Substitutions in a minibinder against an HD domain-containing protein

The target was an HD domain-containing protein from Thermodesulfobacteriota.

Target sequence: MQHPGKPINNIKIKPVKLLQEYYLPYTKAYQILSTHSLAVATKALAIAKRLQQRSELEYNCVDIEFTYQAALLHDIGIFTTYAPELGCFGTQPYLRHGISGYEILLSEGLPRHANVCKTHIGVGLKAKDIIEQQLPLPPQDFIPQSIEEKIITYADLFFSKSPGNLEQEKSADSVRRSVVNYGIENGATFDQWHNIFAQP

Starting binder sequence: MSEFMEALLEIVKLIAEDEGVTIVEVKEVIKLEEIKDPEMPREVWEFILEDDDGEEWSLIMEFYVKGPNSLPVVRIEISK

Predicted starting complex, target first:
């Protein structure tokens, strides 16, 4: 019996169980994916909890539950790519995993979570850079917009999926060098996020 | 308690809430088992949780053990 006055928006999303619909739990791919995604979710949640204490409405309205869910799900599309070092033997180039995750989560009825998947690469990707670098992606902007999208994208920069380094959080200096190496304007974006998200 | 540990325990509460229980407190954290697999070492932990009606729940979680800052979730079971 539905309780009068309760909104339908309390439908539960089980992100760990959703991941396991696409990844078998006792495989190399799931071990790597789940290790990486939990590290990102843990860092993202720490940031989100600090932002809840800020006076600025832009920061203090951060959605904790969504941040947790979207961080765990952000790499769900990796199995569609060819990345044998991750245990993934799909046919797509690795860089497409964001778009593939978007398509998967959209098909699951989760468009807000899907948007995190497609905007989480680097500090976001501009159509201009996709064209100039001949990246295997549609030539459009894939830029994080919401505070949660930015938090997750930022946190993701600190953790590699490379075997042997899964749990190693990178230094901010190392992250910044990597971001600038792929585009000088990306350094400014990282500095802006770092100034906000790294504050105690 | 460290900011990292606080965030990790929040994830535990959120996982319980995904299973349909509103958690107000993690009352106990108990290591039940170590699974010494050479390639996929794991641990099984129990979290004793209190919901918003004062009832206790047992959340059993199996984690891969990869390092001090990472406990990725392999299996989840929740019961009274």
């Amino acid at each position: 019996m539905q309780h009068p006055g309760k909104p339908i928006n309390n439908i539960k999303i089980k992100p760990v169980k959703l991941l396991q619909e696409y990844y078998l739990p006792y495989t190399k791919a799931y071990q790597i994916l789940s290790t990486h995604s939990l590290a990102v979710a843990t860092k993202a949640l720490a940031i989100a909890k600090r932002l809840q204490q800020r006076s600025e409405l832009e920061y203090n309205c951060v959605d904790i539950e969504f941040t947790y869910q979207a961080a765990l799900l952000h790499d769900i599309g990796i199995f569609t790519t060819y990345a044998p070092e991750l245990g993934c033997f799909g046919t797509q180039p690795y860089l497409r995993h964001g778009i593939s995750g978007y398509e998967i989560l959209l098909s699951e009825g989760l468009p807000r979570h899907a948007n995190v998947c497609k905007t989480h690469i680097g500090v976001g990707l501009k159509a201009k850079d996709i064209i100039e670098q001949q990246l295997p992606l549609p030539p459009q902007d894939f830029i994080p917009q919401s505070i949660e999208e930015k938090i997750i994208t930022y946190a993701d920069l600190f953790f590699s999926k490379s075997p042997g380094n899964l749990e190693q959080e990178k230094s901010a200096d190392s992250v910044r060098r990597s971001v600038v190496n792929y585009g000088i304007e990306n350094g400014a974006t990282f500095d802006q996020w770092h100034n906000i998200f790294a504050q105690p | 308690m460290s900011e990292f540990m606080e965030a990790l325990l929040e994830i535990v509460k959120l996982i319980a809430e995904d299973e349909g229980v509103t958690i107000v407190e993690v009352k106990e954290v108990i290591k039940l088992e170590e699974i010494k697999d050479p390639e996929m070492p794991r641990e099984v932990w129990e979290f004793i949780l209190e919901d918003d009606d004062g009832e206790e729940w047992s959340l059993i979680m199996e984690f891969y053990v990869k390092g001090p800052n990472s406990l990725p979730v392999v299996r989840i079971e929740i019961s009274k």

All structures and binding outcomes described here were computed rather than measured.

The first candidate carried D18R in the binder's first helix and ranked far below the starting design, which served as the baseline. Asp18 had rested against target Lys14 and hydrogen-bonded to target Tyr68, despite the like charge of target Glu65 nearby. Arginine might seem a better neighbor for a glutamate, but this variant could not be placed reliably. A long, positive side chain may have suited neither the lysine nor the hydrogen bond.

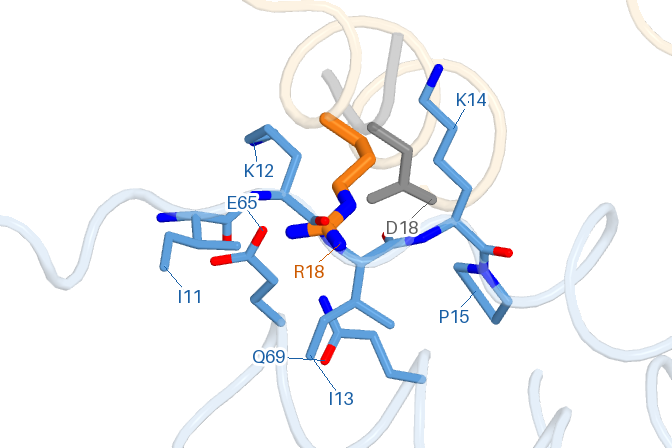
D18R laid onto the earlier design's pose, with the old side chain gray, the new one orange and target residues, including Lys14, Glu65 and Gln69, blue. Dashes in these pictures mark polar contacts in a single prediction; the text counts only contacts that most of the models share.

I15F, in the same helix, was strongly disfavored by the calculation. Ile15 had leaned on target Tyr68, and with phenylalanine no dependable binding arrangement emerged. Aromatic rings can pair well, but there was probably too little room for another here.

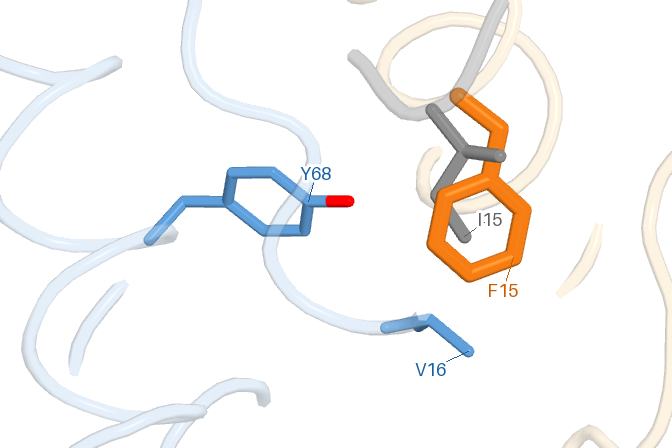
I15F with target Val16 and Tyr68.

With L14E, one position earlier, predicted binding was greatly reduced. Leu14 had also touched target Tyr68, and the variant's position on the target was uncertain. A likely cause was the cost of pulling a carboxylate out of water to cover a surface that suited leucine.

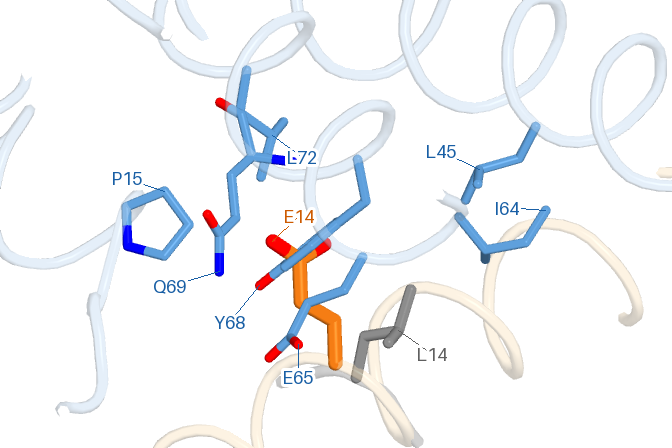
L14E laid onto the earlier design's pose, near target Leu45, Glu65 and Tyr68.

K66L, on the third strand, left predicted binding essentially unchanged and was not kept. Lysine had lain against target Glu167, whereas leucine met target Gln31 and Thr35, and the binder's helix lost some contact with target Ala46 and Arg50. The trade appeared to be roughly even.

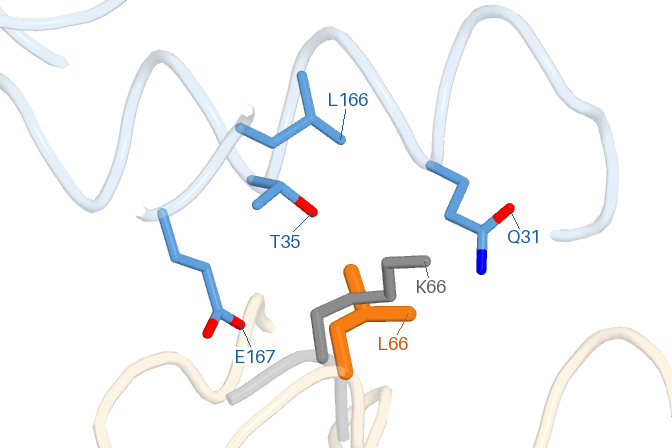
K66L with target Gln31, Thr35, Leu166 and Glu167.

V73I, on the fourth strand, ranked far higher and became the baseline. Like valine, isoleucine touched target Val16 and made a backbone hydrogen bond to target Tyr30. Elsewhere, binder Asp18 gained contact with target Ile13 and a hydrogen bond to target Gln69, and binder Met40 reached target Gln31, while binder Glu3 and Phe4 lost contacts. The extra methylene may have filled the space by Val16 more snugly, although the unchanged partners did not by themselves explain so large a gain.

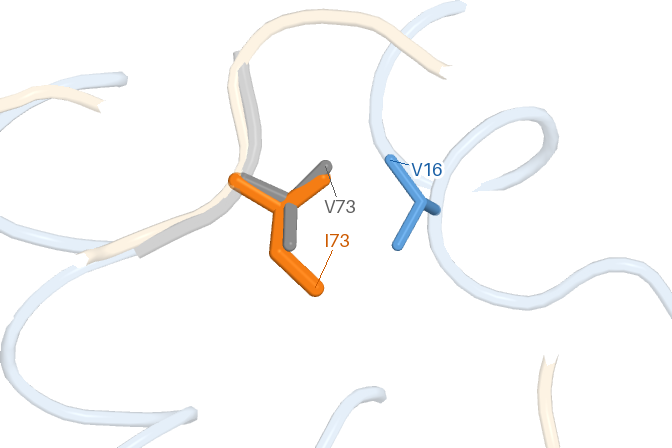
V73I beside target Val16.

Adding I11H in the first helix sharply reduced predicted binding. In the baseline, binder Ile11 sat against target Leu45. Histidine instead contacted target Leu38, Thr42 and Tyr68, hydrogen-bonding to the threonine and tyrosine, while binder Ile15 and Asp18 lost their hold on Tyr68. The new bonds apparently could not pay for putting a polar ring in a largely hydrophobic patch and disturbing its neighbors.

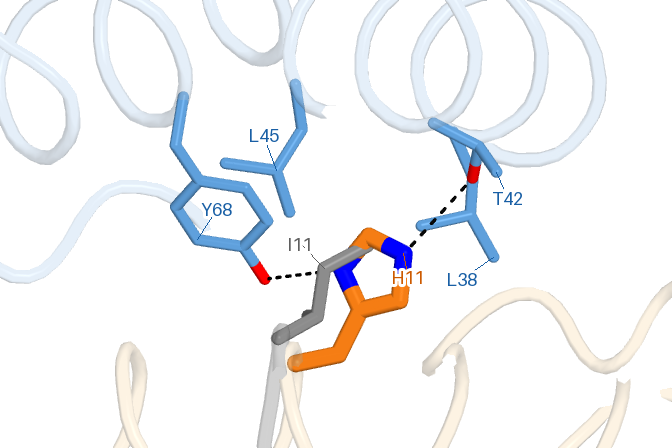
I11H with target Leu38, Thr42, Leu45 and Tyr68.

The calculation heavily disfavored E62M, on the third strand. Glu62 had hydrogen-bonded to target Tyr26, which methionine only grazed. Contacts along the helix also changed, including loss of the salt bridge from binder Glu10 to target Lys49. Methionine has similar reach but is a poor acceptor, suggesting that the hydrogen bond was what mattered.

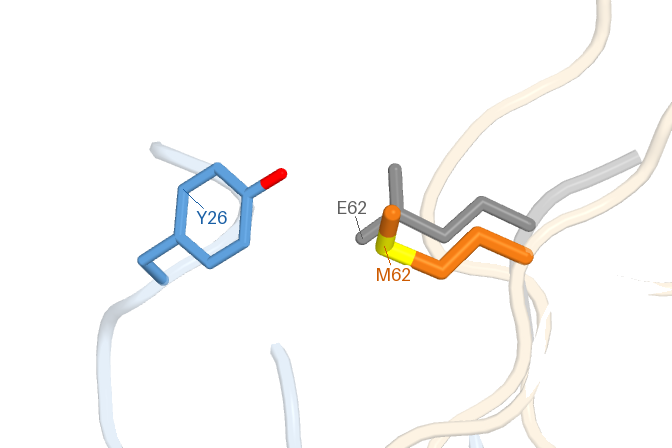
E62M beside target Tyr26.

Y64N, further along that strand, ranked lower than the baseline. Tyr64 had hydrogen-bonded to the backbone of target Tyr26 while lying against target Tyr30 and Gln31. Asparagine kept only a faint contact with Gln31. Although polar, it was presumably too short to reach the backbone and too small to replace the ring.

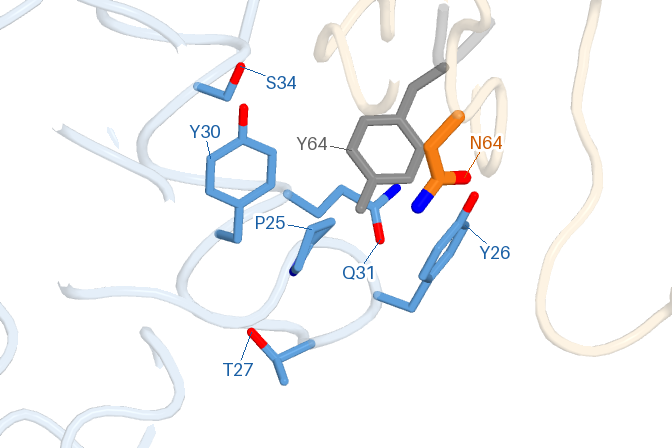
Y64N with target Tyr26, Tyr30, Gln31 and their neighbors.

Back in the helix, the L14N candidate ranked much lower. In this baseline Leu14 nestled among target Leu45, Glu65 and Tyr68, and asparagine yielded no trustworthy model of the complex. Since neutral asparagine and charged glutamate both fared badly, loss of hydrophobic surface was a better explanation than charge alone.

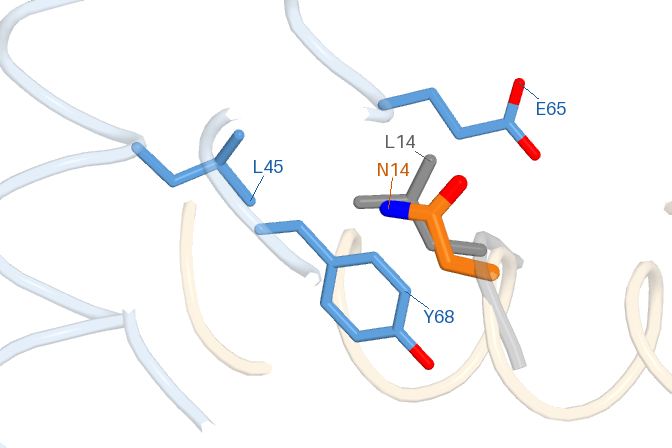
L14N with target Leu45, Glu65 and Tyr68.

Predicted binding fell steeply with P72Q, on the fourth strand. Proline had touched target Ser34 and Thr35, whereas glutamine met Gln31 and Ser34. Binder Asp18 also lost target Ile13 and Gln69, and binder Met40 lost target Thr27, despite gains elsewhere along the helix. A longer side chain may have changed how the binder sat against the target.

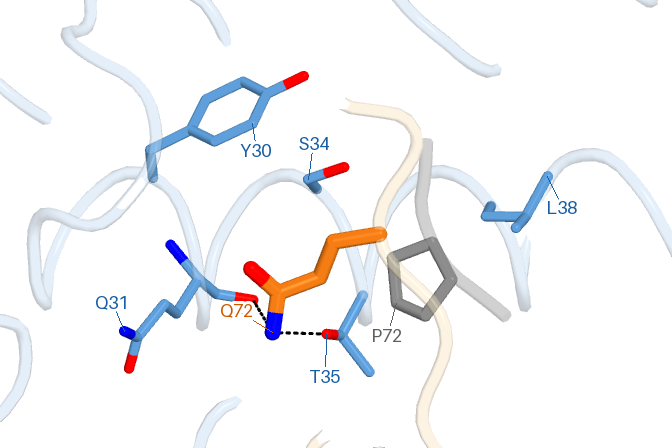
P72Q with target Tyr30, Gln31, Ser34, Thr35 and Leu38.

E19D, in the first helix, was strongly disfavored. Glu19 had formed salt bridges with target Lys14 and Lys17. Aspartate retained only the bridge to Lys14, and neighboring binder Asp18 lost its hydrogen bond to target Gln69. The charge was the same, so the shorter reach was the probable cause.

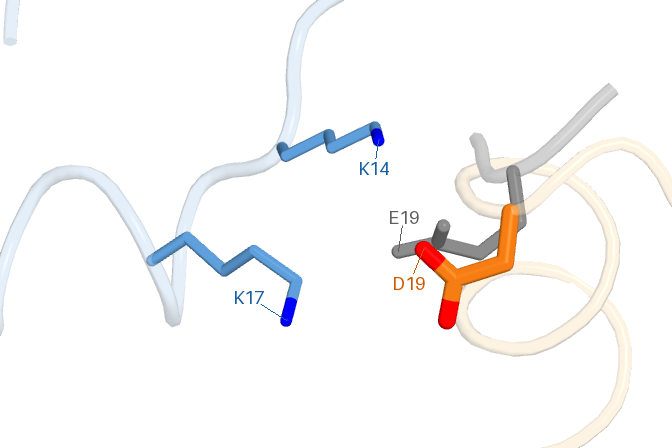
E19D with target Lys14 and Lys17.

The loop substitution M40V reduced predicted binding. Methionine had stretched across target Tyr26, Thr27 and Gln31, while valine made no lasting contact with the target. Being hydrophobic seemed insufficient here without the length and flexibility to span the gap.

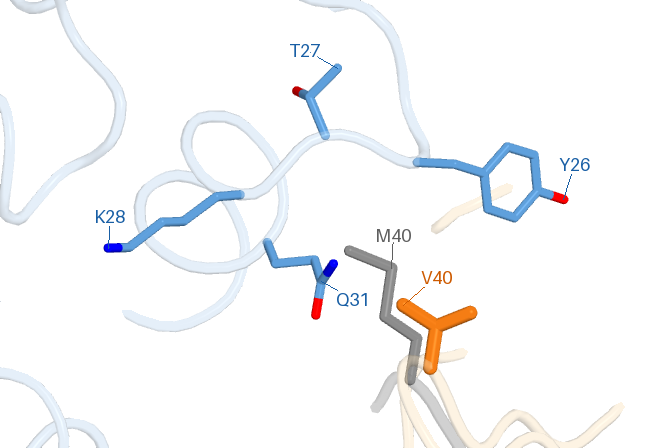
M40V with target Tyr26, Thr27, Lys28 and Gln31.

A candidate with E62P on the third strand ranked far lower. The hydrogen bond to target Tyr26 disappeared, proline found no consistent partner, and the binder shifted, with its Leu14 losing target Leu45 and Glu65. Proline may have distorted the strand, but the loss it shared with methionine was that hydrogen bond.

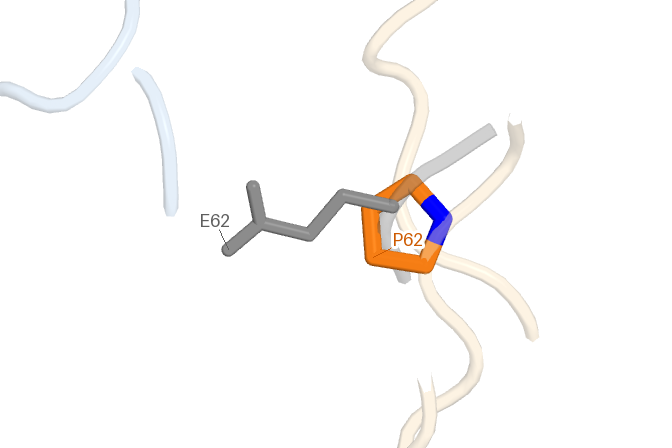
E62P, with the old binder laid onto the new pose and no target residue close enough to draw.

E17K, in the first helix, improved predicted binding and joined V73I in the baseline. Glu17 had only brushed target Lys12, whereas the new lysine lay against target Glu65 and formed a salt bridge with it. That pairing plausibly also eased the repulsion between Glu65 and binder Asp18. It seemed to outweigh the contacts lost between binder Ile15 and target Tyr68 and between binder Asp18 and target Ile13.

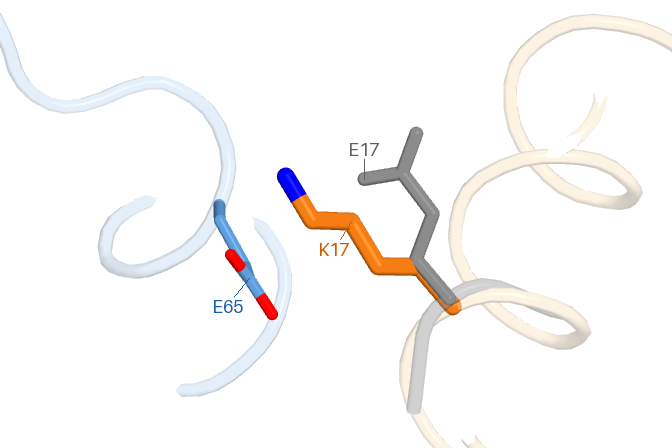
E17K beside target Glu65.

K17Y, at the same position, ranked about level with the new baseline, so lysine stayed. Tyrosine gave up the salt bridge but touched both Lys12 and Glu65 of the target. A positive charge therefore appeared dispensable if the side chain supplied enough other contact.

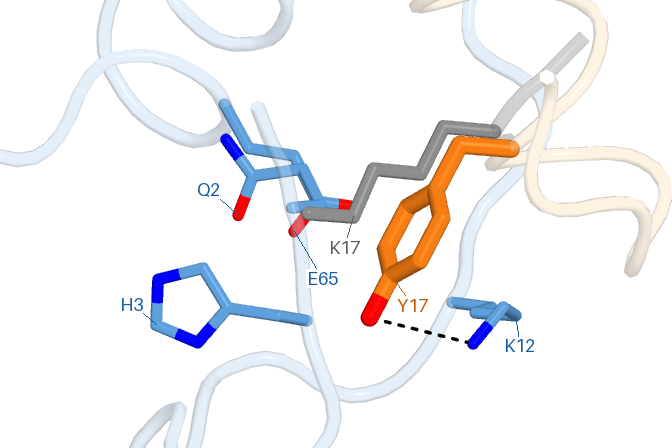
K17Y with target Gln2, His3, Lys12 and Glu65.

The calculation disfavored P72E, on the fourth strand. Glutamate gave up proline's contact with target Thr35, hydrogen-bonded to the backbone of target Tyr26 and touched target Tyr30, Gln31 and Ser34. Meanwhile, binder Tyr64 lost target Tyr30, binder Met40 lost target Thr27, and binder Lys66 lost a hydrogen bond to target Gln31. Like glutamine, it may have intruded on a surface that other binder residues already served.

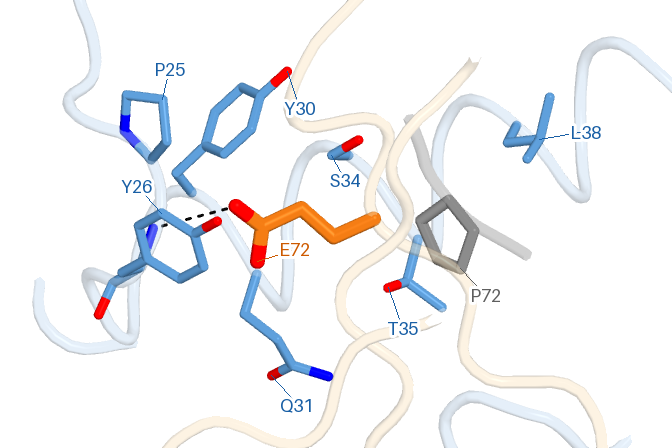
P72E with target Tyr26, Tyr30, Gln31, Ser34 and their neighbors.

With P72G at that position, predicted binding was greatly improved, and the substitution was kept. Glycine only skimmed target Ser34, Thr35 and Leu38, and binder Lys66 let go of target Gln31. Binder Glu3 gained contact with target Ala46 and a salt bridge to target Arg50, and binder Phe4 met target Thr42. Those gains also appeared with P72E, so they could not explain the result alone. One reading that fitted all the variants here was that removing the side chain and freeing the backbone let the strand settle more comfortably against the target helix.

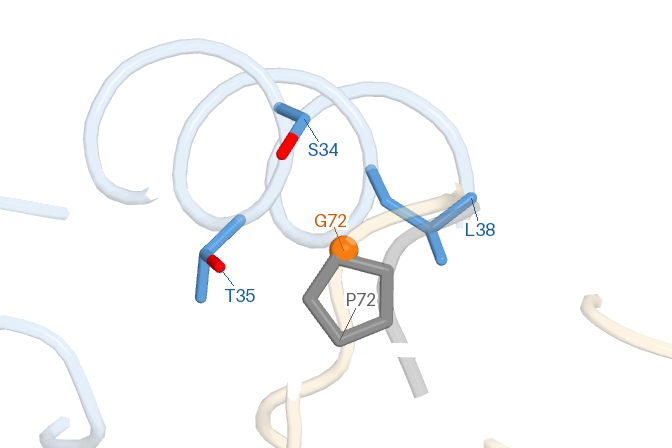
P72G with target Ser34, Thr35 and Leu38.

The best design overall combined E17K, P72G and V73I. It ranked far above the start and had a confidently predicted interface.

Final binder sequence: MSEFMEALLEIVKLIAKDEGVTIVEVKEVIKLEEIKDPEMPREVWEFILEDDDGEEWSLIMEFYVKGPNSLGIVRIEISK

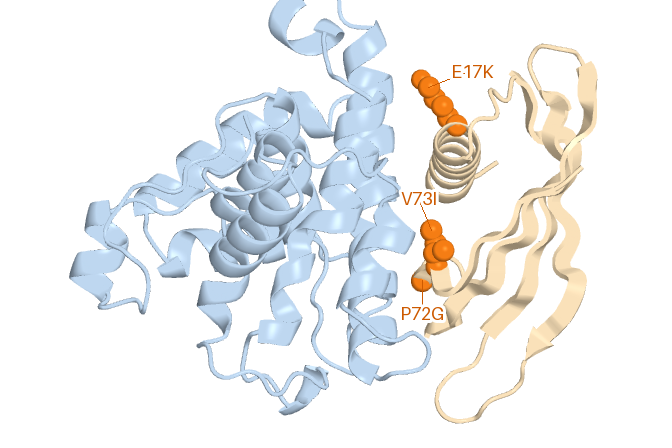
The whole final complex, with the target pale blue, the binder pale orange and the side chains that differ from the start as orange spheres.

Taken together, the predictions favored a binder helix with aliphatic side chains at Ile11, Leu14 and Ile15, covering the target patch around Leu45 and Tyr68. Beside that patch, they favored binder Asp18 for its hydrogen bond to target Tyr68, and the full length of binder Glu19 near target Lys14. Binder position 17 did about equally well with lysine or tyrosine facing target Glu65.

On the binder's sheet and loop, the preferred residues were an acceptor at Glu62, a large hydrogen-bonding ring at Tyr64 and a long hydrophobic side chain at Met40, all gathered around target Tyr26. Glycine was favored at binder position 72 and isoleucine at 73, against target Val16, while position 66 tolerated lysine or leucine. The calculations argued against polar residues at binder positions 11 and 14, a bulky ring at 15, arginine at 18, shorter side chains at 19, 40 and 64, loss of the acceptor at 62, and long polar side chains at 72.